Computed effects of side-chain changes in a nanobody against the ParE protein of a Flavobacterium

The target was the plasmid stabilization system protein ParE from Flavobacterium; the sequence shown may be one domain of it. ParE proteins are the toxin halves of toxin–antitoxin pairs. The binder was a nanobody of 120 residues. Both chains are numbered sequentially along the sequences given here, so the binder numbers are not those of an antibody scheme.

Target sequence: MRKLVLTTLARENLKDVFEFIEAEFGVNSRVKFANKVSKSLNLIVKNPELFPKSELNIRIHKCVITKQSTLYYTYTIKEIKVLSVFDTRQNPSKIKKFI
Starting binder sequence: QVQLQESGGGLVQAGGSLRLSCAASGRISPDYNMAWFRQTPGKEREFVAAIFMLIGLTLYADSVKGRLTISRGNAKNTVSLQMNVLKPDDTAVYYCAASERLTRSEVEYWGQGTQVTVSS

The two are predicted to dock like this:
Amino acid sequence: MRKLVLTTLARENLKDVFEFIEAEFGVNSRVKFANKVSKSLNLIVKNPELFPKSELNIRIHKCVITKQSTLYYTYTIKEIKVLSVFDTRQNPSKIKKFI
Amino acid sequence: QVQLQESGGGLVQAGGSLRLSCAASGRISPDYNMAWFRQTPGKEREFVAAIFMLIGLTLYADSVKGRLTISRGNAKNTVSLQMNVLKPDDTAVYYCAASERLTRSEVEYWGQGTQVTVSS
């Protein structure tokens, strides 16, 4: 079973999205979003080829979590690395490149 | 069949601390997450804290942020709730929960609860 790791950027991205959703839509919406993130990550761990490759880099996969949120990851034989999470509702100036 | 067992409840003076633990027995799906809820008589169970077991992501209710800390325990399928700077308003029965989805209505497994009482 591959080890799942998040980069510093990915952890900060998720934290920022959780804080935004809680502030705008409340705790219940934050929990619902967290459930969707957890489900997506479990699917990636089971089969990292499940989601399509990114247009920018054929070694990076793109997992759409919701209409507003997309998770980018790569993987090797030993690990899955979550590189970034992008959410269209956030200020674009706060979102860093996933590479 | 999964059973959740809470421990560590008790009586404590305001400002004090307690550490709750929850251990799961039986076979739980590796996709599950764990949480703590609490309940006072006549009210619905309210969310306290959750941990998404795969990534260690934690979430907290606003009323407990900075005072309570959920973490994975040392043993498999174990979580802890470190409770600091306790207030009389924290008095409740605390329930451990396990489920793929942690919305209260979607919780699959509940513990039997442990009483926490905070005196003035």

No laboratory measurement was made: the structures were computed, and each effect was called from a structure prediction model's own confidence in the interface.

The site lay mostly on helical target residues between R11 and K46, with L4 and L6 contributed by strands. It combined an apolar surface (L4, L6, L14, F18, V31, A34, L41, V45) with polar and charged residues (E22, R30, N35, S38, N42, K46). In the starting model, binder D31 and N33 in CDR1 met the polar part: D31 formed a salt bridge with target K46 and lay against N42, while N33 hydrogen-bonded to S38. CDR2 supplied most of the apolar contact. Binder F52 rested on A34 and S38, L54 on L4, L41, N42 and V45, I55 on L6 and L41, L57 on F18, and L59 on R30 and V31. In CDR3, R101 lay against N35 and the backbone of L102 hydrogen-bonded to the same residue. In the framework, K65 paired with E22, although D62 placed a like charge near that glutamate.

Each mutant below was compared with the working design, meaning the best sequence reached by that point.

1. The first mutant carried two changes, L to I at position 57 and L to T at position 102. Per the model, predicted binding moved downward relative to the working design, which was kept. L57 had rested on target F18, and the backbone of L102 had hydrogen-bonded to N35. The mutant complex was not placed reliably, so its new contacts could not be read. Isoleucine keeps the size and apolar character of leucine, whereas threonine is more polar, but the paired test could not assign the loss to either change.

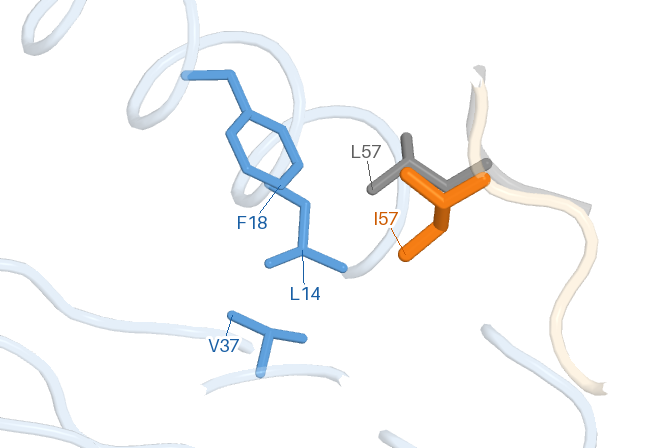
Close-up of the L57I change, with the old side chain in gray, the new one in orange and target residues L14, F18 and V37 in blue; the mutant is laid onto the pose of the earlier design. Dashes in these pictures mark polar contacts in a single prediction; the text follows the consensus of the predictions, so the two can differ.

2. The second mutant changed D to L at position 31, in CDR1. With this change adopted, the target was predicted to be held more weakly, and the working design stood. D31 had lain against target N42 and formed a salt bridge with K46. Leucine has no charge to offer that lysine, which probably accounts for the loss, though the model gave no dependable placement for the mutant.

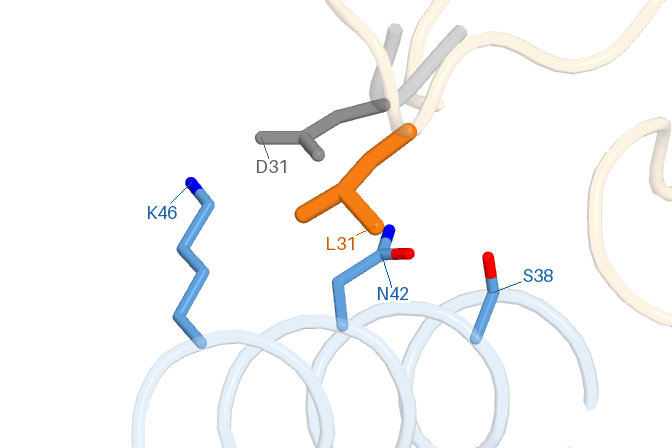
Close-up of the D31L change beside target residues S38, N42 and K46, with the mutant laid onto the pose of the earlier design.

3. The third mutant changed L to I at position 102, in CDR3. The change was predicted to render the binder more potent at binding the target, by a plain margin, and I102 entered the working design. Before and after, the backbone of residue 102 hydrogen-bonded to target N35. The listed contact therefore did not explain the gain; a better fit of the branched side chain is possible but was not shown.

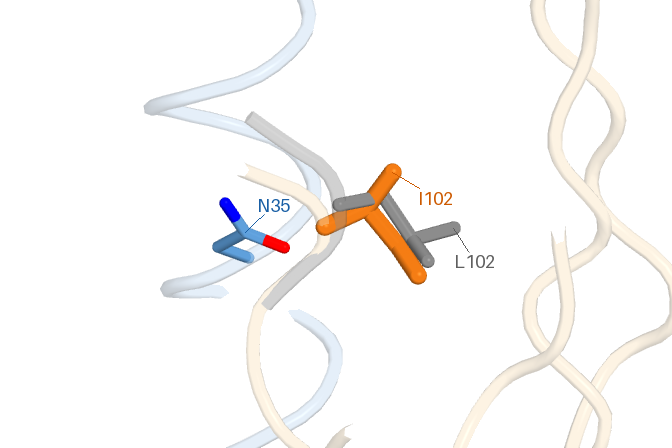
Close-up of the L102I change beside target residue N35.

4. The fourth mutant changed I to T at position 55, in CDR2. Computationally, the binder carrying this change compared very unfavorably with the working design, which was retained. I55 had rested on target L6 and L41, both apolar. Threonine is smaller and carries a hydroxyl group, so it probably suited this greasy surface poorly. No trustworthy pose was available to show what replaced the old contacts.

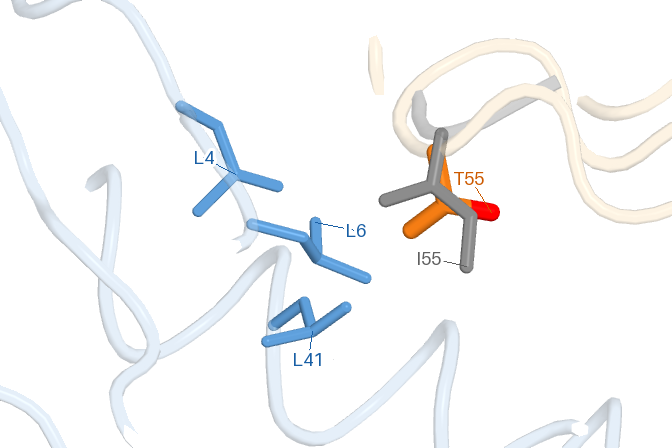
Close-up of the I55T change beside target residues L4, L6 and L41.

5. The fifth mutant changed P to K at position 30, in CDR1. Introducing the lysine was predicted to leave affinity for the target about unchanged, and the working design was not altered. P30 had only grazed target N42, and K30 made similarly marginal contact with M1 and N42. A side chain at the rim of the interface probably had little to lose or gain here, even when a positive charge was added.

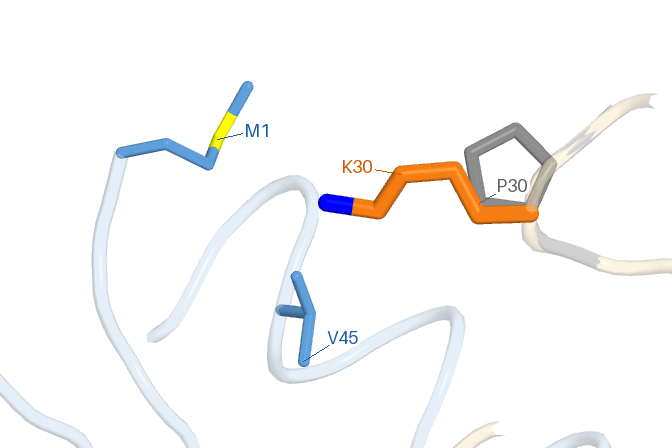
Close-up of the P30K change beside target residues M1 and V45.

6. The sixth mutant combined P to S at position 30 with L to I at position 54. Where both changes were made, predicted affinity slipped by a large margin, and neither was kept. P30 had been peripheral, whereas L54 in CDR2 had rested on target L4, L41 and N42. The new complex was not resolved with confidence. Since lysine had been tolerated at position 30, L54I is the likelier source of the loss, but the pair was never separated. Polarity would not explain it, because leucine and isoleucine are both apolar; shape might.

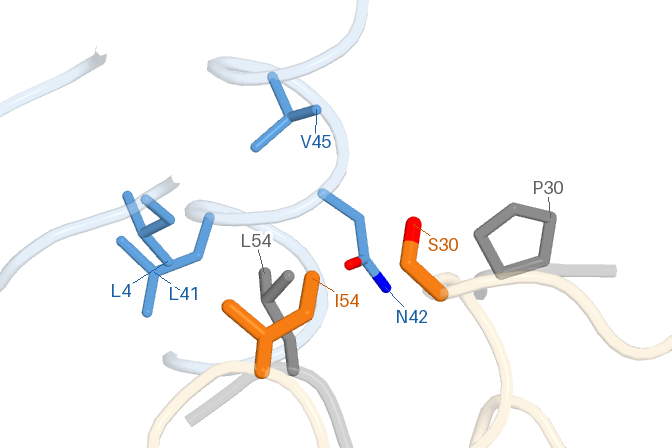
Close-up of the L54I and P30S changes beside target residues L4, L41, N42 and V45.

7. The seventh mutant changed G to D at position 56, in CDR2. Per the model, predicted binding moved plainly upward relative to the working design, and D56 was carried forward. Neither the glycine nor the aspartate made a lasting contact with the target. The contacts thus left the gain unexplained. An indirect effect on the loop, or the added negative charge acting at longer range, would be compatible with it, but neither was demonstrated.

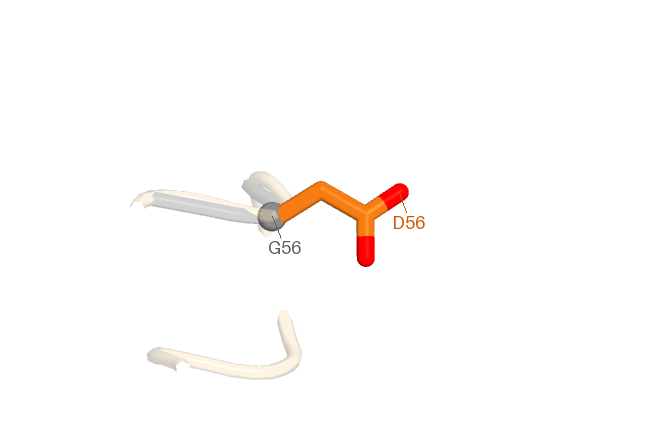
Close-up of the G56D change, with no target residue near enough to be drawn.

8. The eighth mutant changed I back to L at position 102, now with D56 present. With this change adopted, the target was predicted to be held much more weakly, so I102 stayed in the working design. The backbone hydrogen bond to target N35 survived the change. Elsewhere, I55 gained contact with L4 and L59 gained contact with F18, while F52 lost its contact with N35. These mixed shifts did not account for so large a drop, but its direction agreed with the third mutant in favoring isoleucine over leucine.

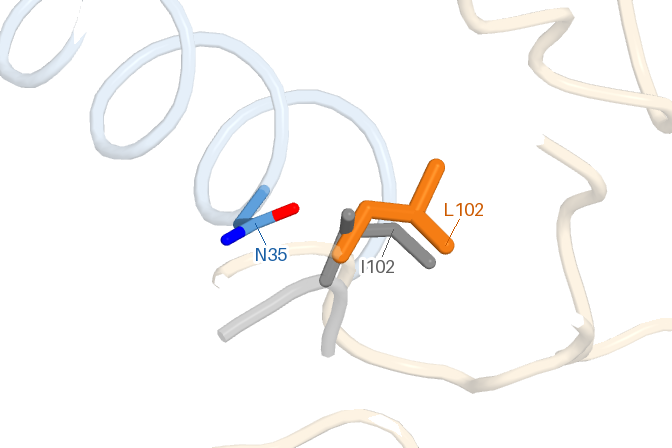
Close-up of the I102L change beside target residue N35.

9. The ninth mutant changed L to A at position 54. The change was predicted to render the binder far less potent at binding the target, and the working design was unaltered. L54 had rested on target L4, L41, N42 and V45. Alanine is much smaller and could hardly cover the same four residues, which probably explains the loss. The mutant pose itself was too uncertain to interpret.

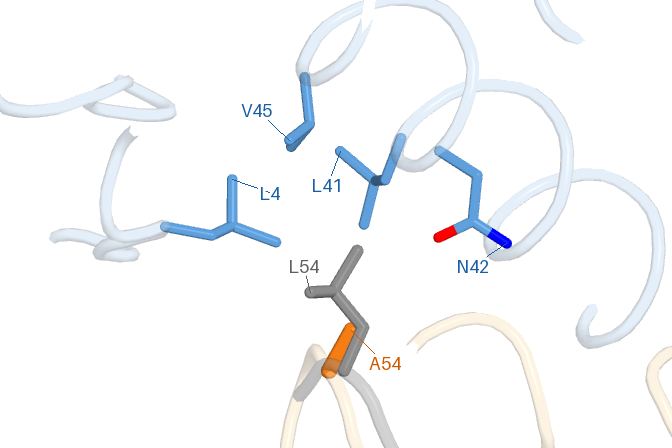
Close-up of the L54A change beside target residues L4, L41, N42 and V45.

10. The tenth mutant combined D to S at position 31 with I to K at position 102. Computationally, the binder carrying both changes compared very unfavorably with the working design, and both were dropped. D31 had held the salt bridge to target K46 and lain against N42, and the backbone of I102 had bonded to N35. Serine lacks the charge needed for the salt bridge, and lysine brought a positive charge in place of an apolar side chain. Either could have hurt; without a reliable pose, their shares remained unknown.

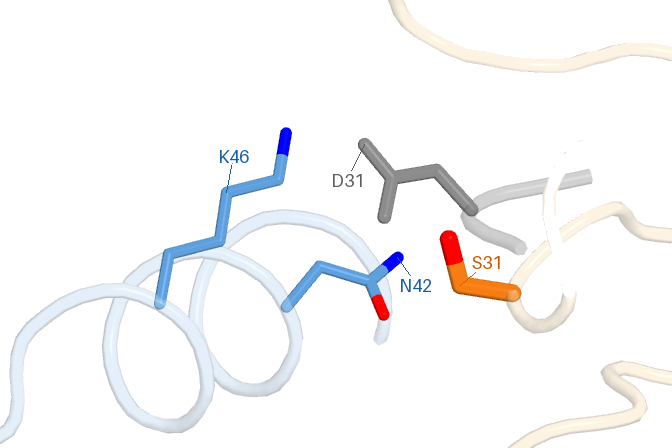
Close-up of the D31S change beside target residues N42 and K46, with the mutant laid onto the pose of the earlier design.

11. The eleventh mutant changed T to W at position 58, in CDR2. Introducing the tryptophan was predicted to decrease affinity for the target greatly, and T58 was kept. The threonine had made only slight contact with target R30. Tryptophan is far larger, and its bulk may have disturbed the neighboring CDR2 contacts, although the unsettled mutant pose could not confirm this. A small contact at the start did not mean that any side chain would be accepted.

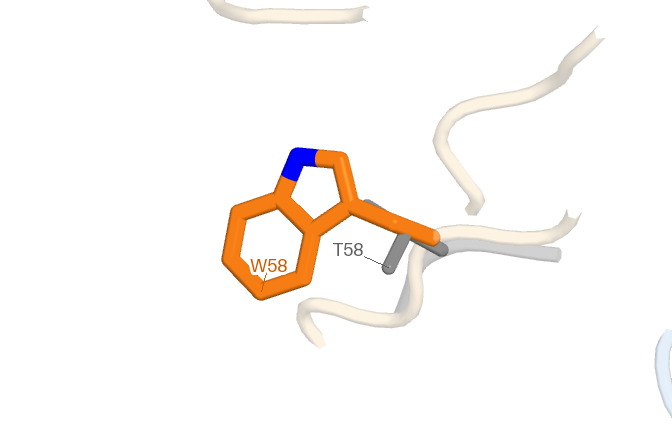
Close-up of the T58W change, with no target residue near enough to be drawn.

12. The twelfth mutant changed R to K at position 101, in CDR3. Where this change was made, predicted affinity was essentially preserved, and the working design kept its arginine. Both side chains lay against target N35. Lysine retains the positive charge and much of the length of arginine, so a similar result was chemically reasonable.

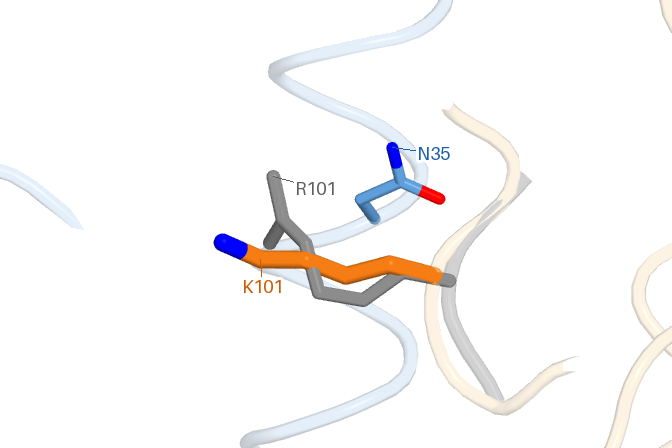
Close-up of the R101K change beside target residue N35.

13. The thirteenth mutant changed F to R at position 52, in CDR2. Per the model, predicted binding moved far downward relative to the working design, and F52 remained. The phenylalanine had rested on target A34, N35 and S38, near the middle of the site. Arginine replaced its apolar ring with a charged, flexible chain, which was probably a poor exchange against this surface. The model did not settle on a pose for the mutant.

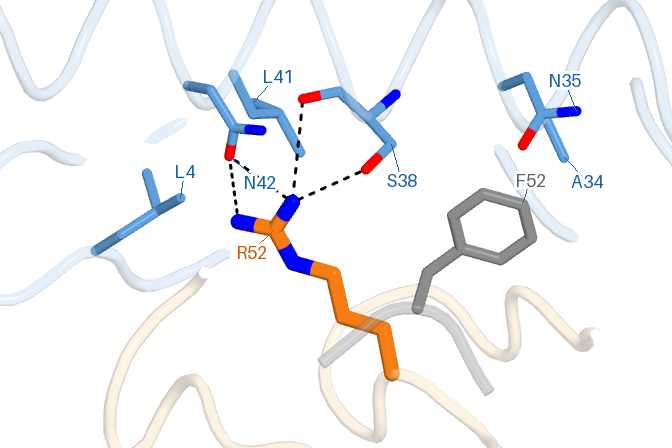
Close-up of the F52R change beside target residues A34, N35, S38, L41 and N42, with L4 also drawn.

14. The fourteenth mutant changed N to E at position 33, in CDR1. With this change adopted, the target was predicted to be held much more weakly, and the asparagine was kept. N33 had hydrogen-bonded to target S38. Glutamate is longer and negatively charged, and it probably could not take over the role of the neutral amide. Its actual contacts were left undetermined.

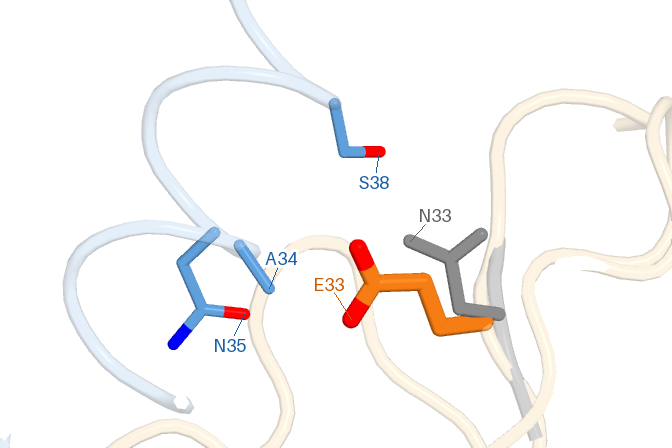
Close-up of the N33E change beside target residues A34, N35 and S38, with the mutant laid onto the pose of the earlier design.

15. The fifteenth mutant changed L to Y at position 54. The change was predicted to render the binder far less potent at binding the target, so L54 stayed in place. The leucine had rested on target L4, L41, N42 and V45. Tyrosine is larger, rigid and aromatic, and probably fitted poorly where the flexible leucine had been accommodated. Again, no firm pose emerged for the mutant.

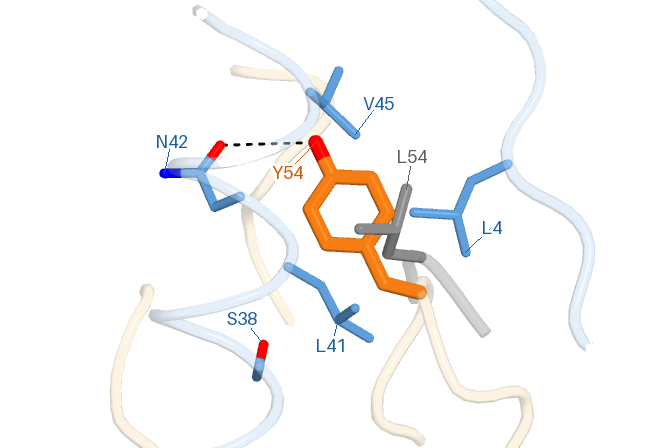
Close-up of the L54Y change beside target residues L4, S38, L41, N42 and V45.

16. The sixteenth mutant combined L to R at position 54 with L to F at position 59, both in CDR2. Computationally, the binder carrying both changes compared very favorably with the working design and replaced it. L54 had rested on target L4, L41, N42 and V45; R54 kept contact with L41 and hydrogen-bonded to N42. L59 had rested on R30, V31 and A34; F59 touched F18, R30 and A34. Nearby, the backbone of D31 gained a hydrogen bond to N42, and I55 exchanged L41 for L14 and F18. The polar bond from arginine and the aromatic contact with F18 may both have helped, but the two changes were not tested apart.

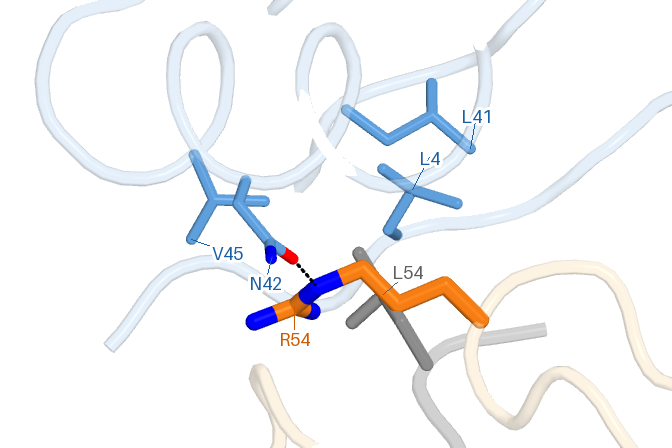
Close-up of the L54R change beside target residues L4, L41, N42 and V45.

17. The seventeenth mutant combined F to Y at position 59 with E to I at position 100, in CDR3. Introducing both changes was predicted to decrease affinity for the target greatly, and the working design was unchanged. F59 had rested on target F18, R30 and A34, whereas Y59 touched only V31. At position 100, glutamate had skirted N35, S38 and N42, and isoleucine reached only S38. Contacts from F47 to V31, R54 to L41 and I55 to L14 also disappeared. The added hydroxyl of tyrosine may have suited the apolar contact poorly, but the loss could not be divided between the changes.

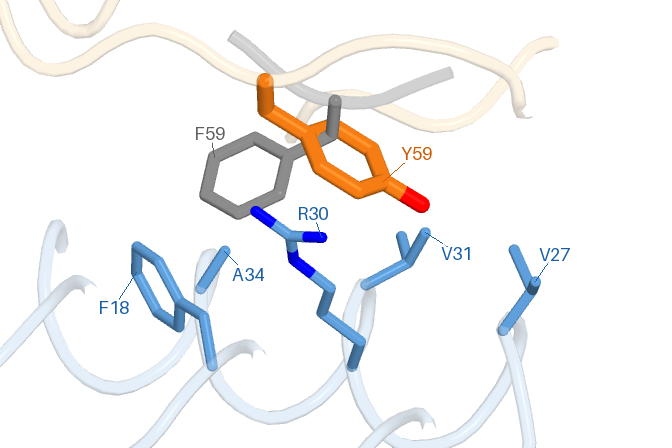
Close-up of the F59Y change beside target residues F18, V27, R30, V31 and A34.

18. The eighteenth mutant changed R to Y at position 54. Where this change was made, predicted affinity slipped by a large margin, and R54 was retained. The arginine had lain against target L41 and hydrogen-bonded to N42. Tyrosine removed its positive charge and flexible chain, and had now fared badly in place of both leucine and arginine. Its bulky ring probably did not suit this spot, though the mutant pose was not dependable.

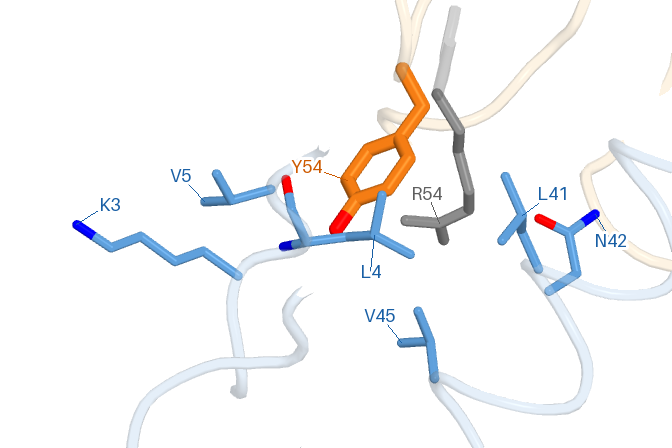
Close-up of the R54Y change beside target residues K3, L4, V5, L41, N42 and V45, with the mutant laid onto the pose of the earlier design.

19. The nineteenth mutant changed R to V at position 101. Per the model, predicted binding moved neither clearly up nor down relative to the working design, which kept R101. Valine, like arginine, lay against target N35, although a hydrogen bond from binder T103 to N35 was lost. Together with the lysine result, this suggested that a positive charge at position 101 was not essential.

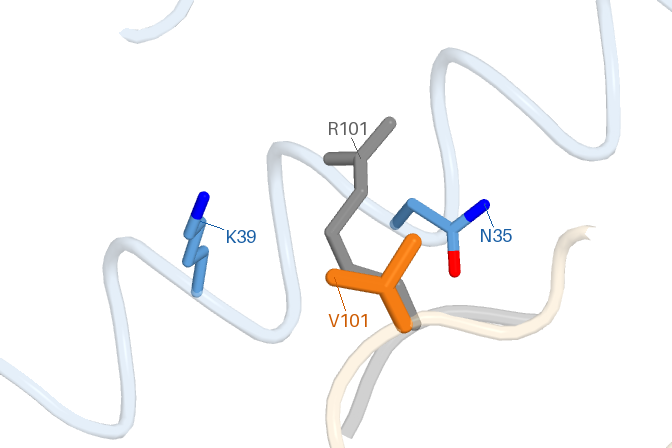
Close-up of the R101V change beside target residues N35 and K39.

The working design at the end was the best overall. It differed from the start by I102, D56, R54 and F59, and was predicted to bind far better than the starting design.

Final binder sequence: QVQLQESGGGLVQAGGSLRLSCAASGRISPDYNMAWFRQTPGKEREFVAAIFMRIDLTFYADSVKGRLTISRGNAKNTVSLQMNVLKPDDTAVYYCAASERITRSEVEYWGQGTQVTVSS

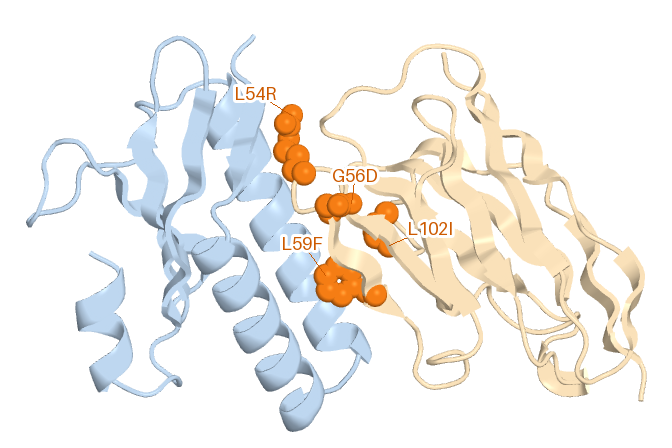
The whole final complex, with the target in pale blue, the binder in pale orange and the side chains that differ from the start shown as orange spheres.

Taken together, the predictions favored a binder that matched both characters of this site. For the polar part, they favored an acid at position 31, facing target K46 and N42, and a neutral amide at 33, bonded to S38. Leucine at 31 and glutamate at 33 were unfavorable; serine at 31 was tested only alongside another change.

For the apolar part, they favored phenylalanine at 52, over A34, N35 and S38, and isoleucine at 55, which reached L6, L14 and F18 in the final model. A charge at 52 or a small polar side chain at 55 was best avoided. Leucine at 57 lay against K15 and F18, but its replacement was never tested alone. Phenylalanine at 59 belonged to the best combination, while the evidence against tyrosine there was shared with the change at position 100.

Position 54 was the most selective. Arginine, touching L41 and bonding to N42, came with the largest gain, though alongside F59. Alanine and tyrosine were poor, and isoleucine was doubtful. Isoleucine was preferred to leucine at 102, and aspartate to glycine at 56, for reasons the contacts did not reveal. Tryptophan at 58 was to be avoided. Positions 30 and 101 were more forgiving: lysine was tolerated at both, and valine at 101. The framework pairing of K65 with E22, and the like charge of D62 near that same residue, were not tested.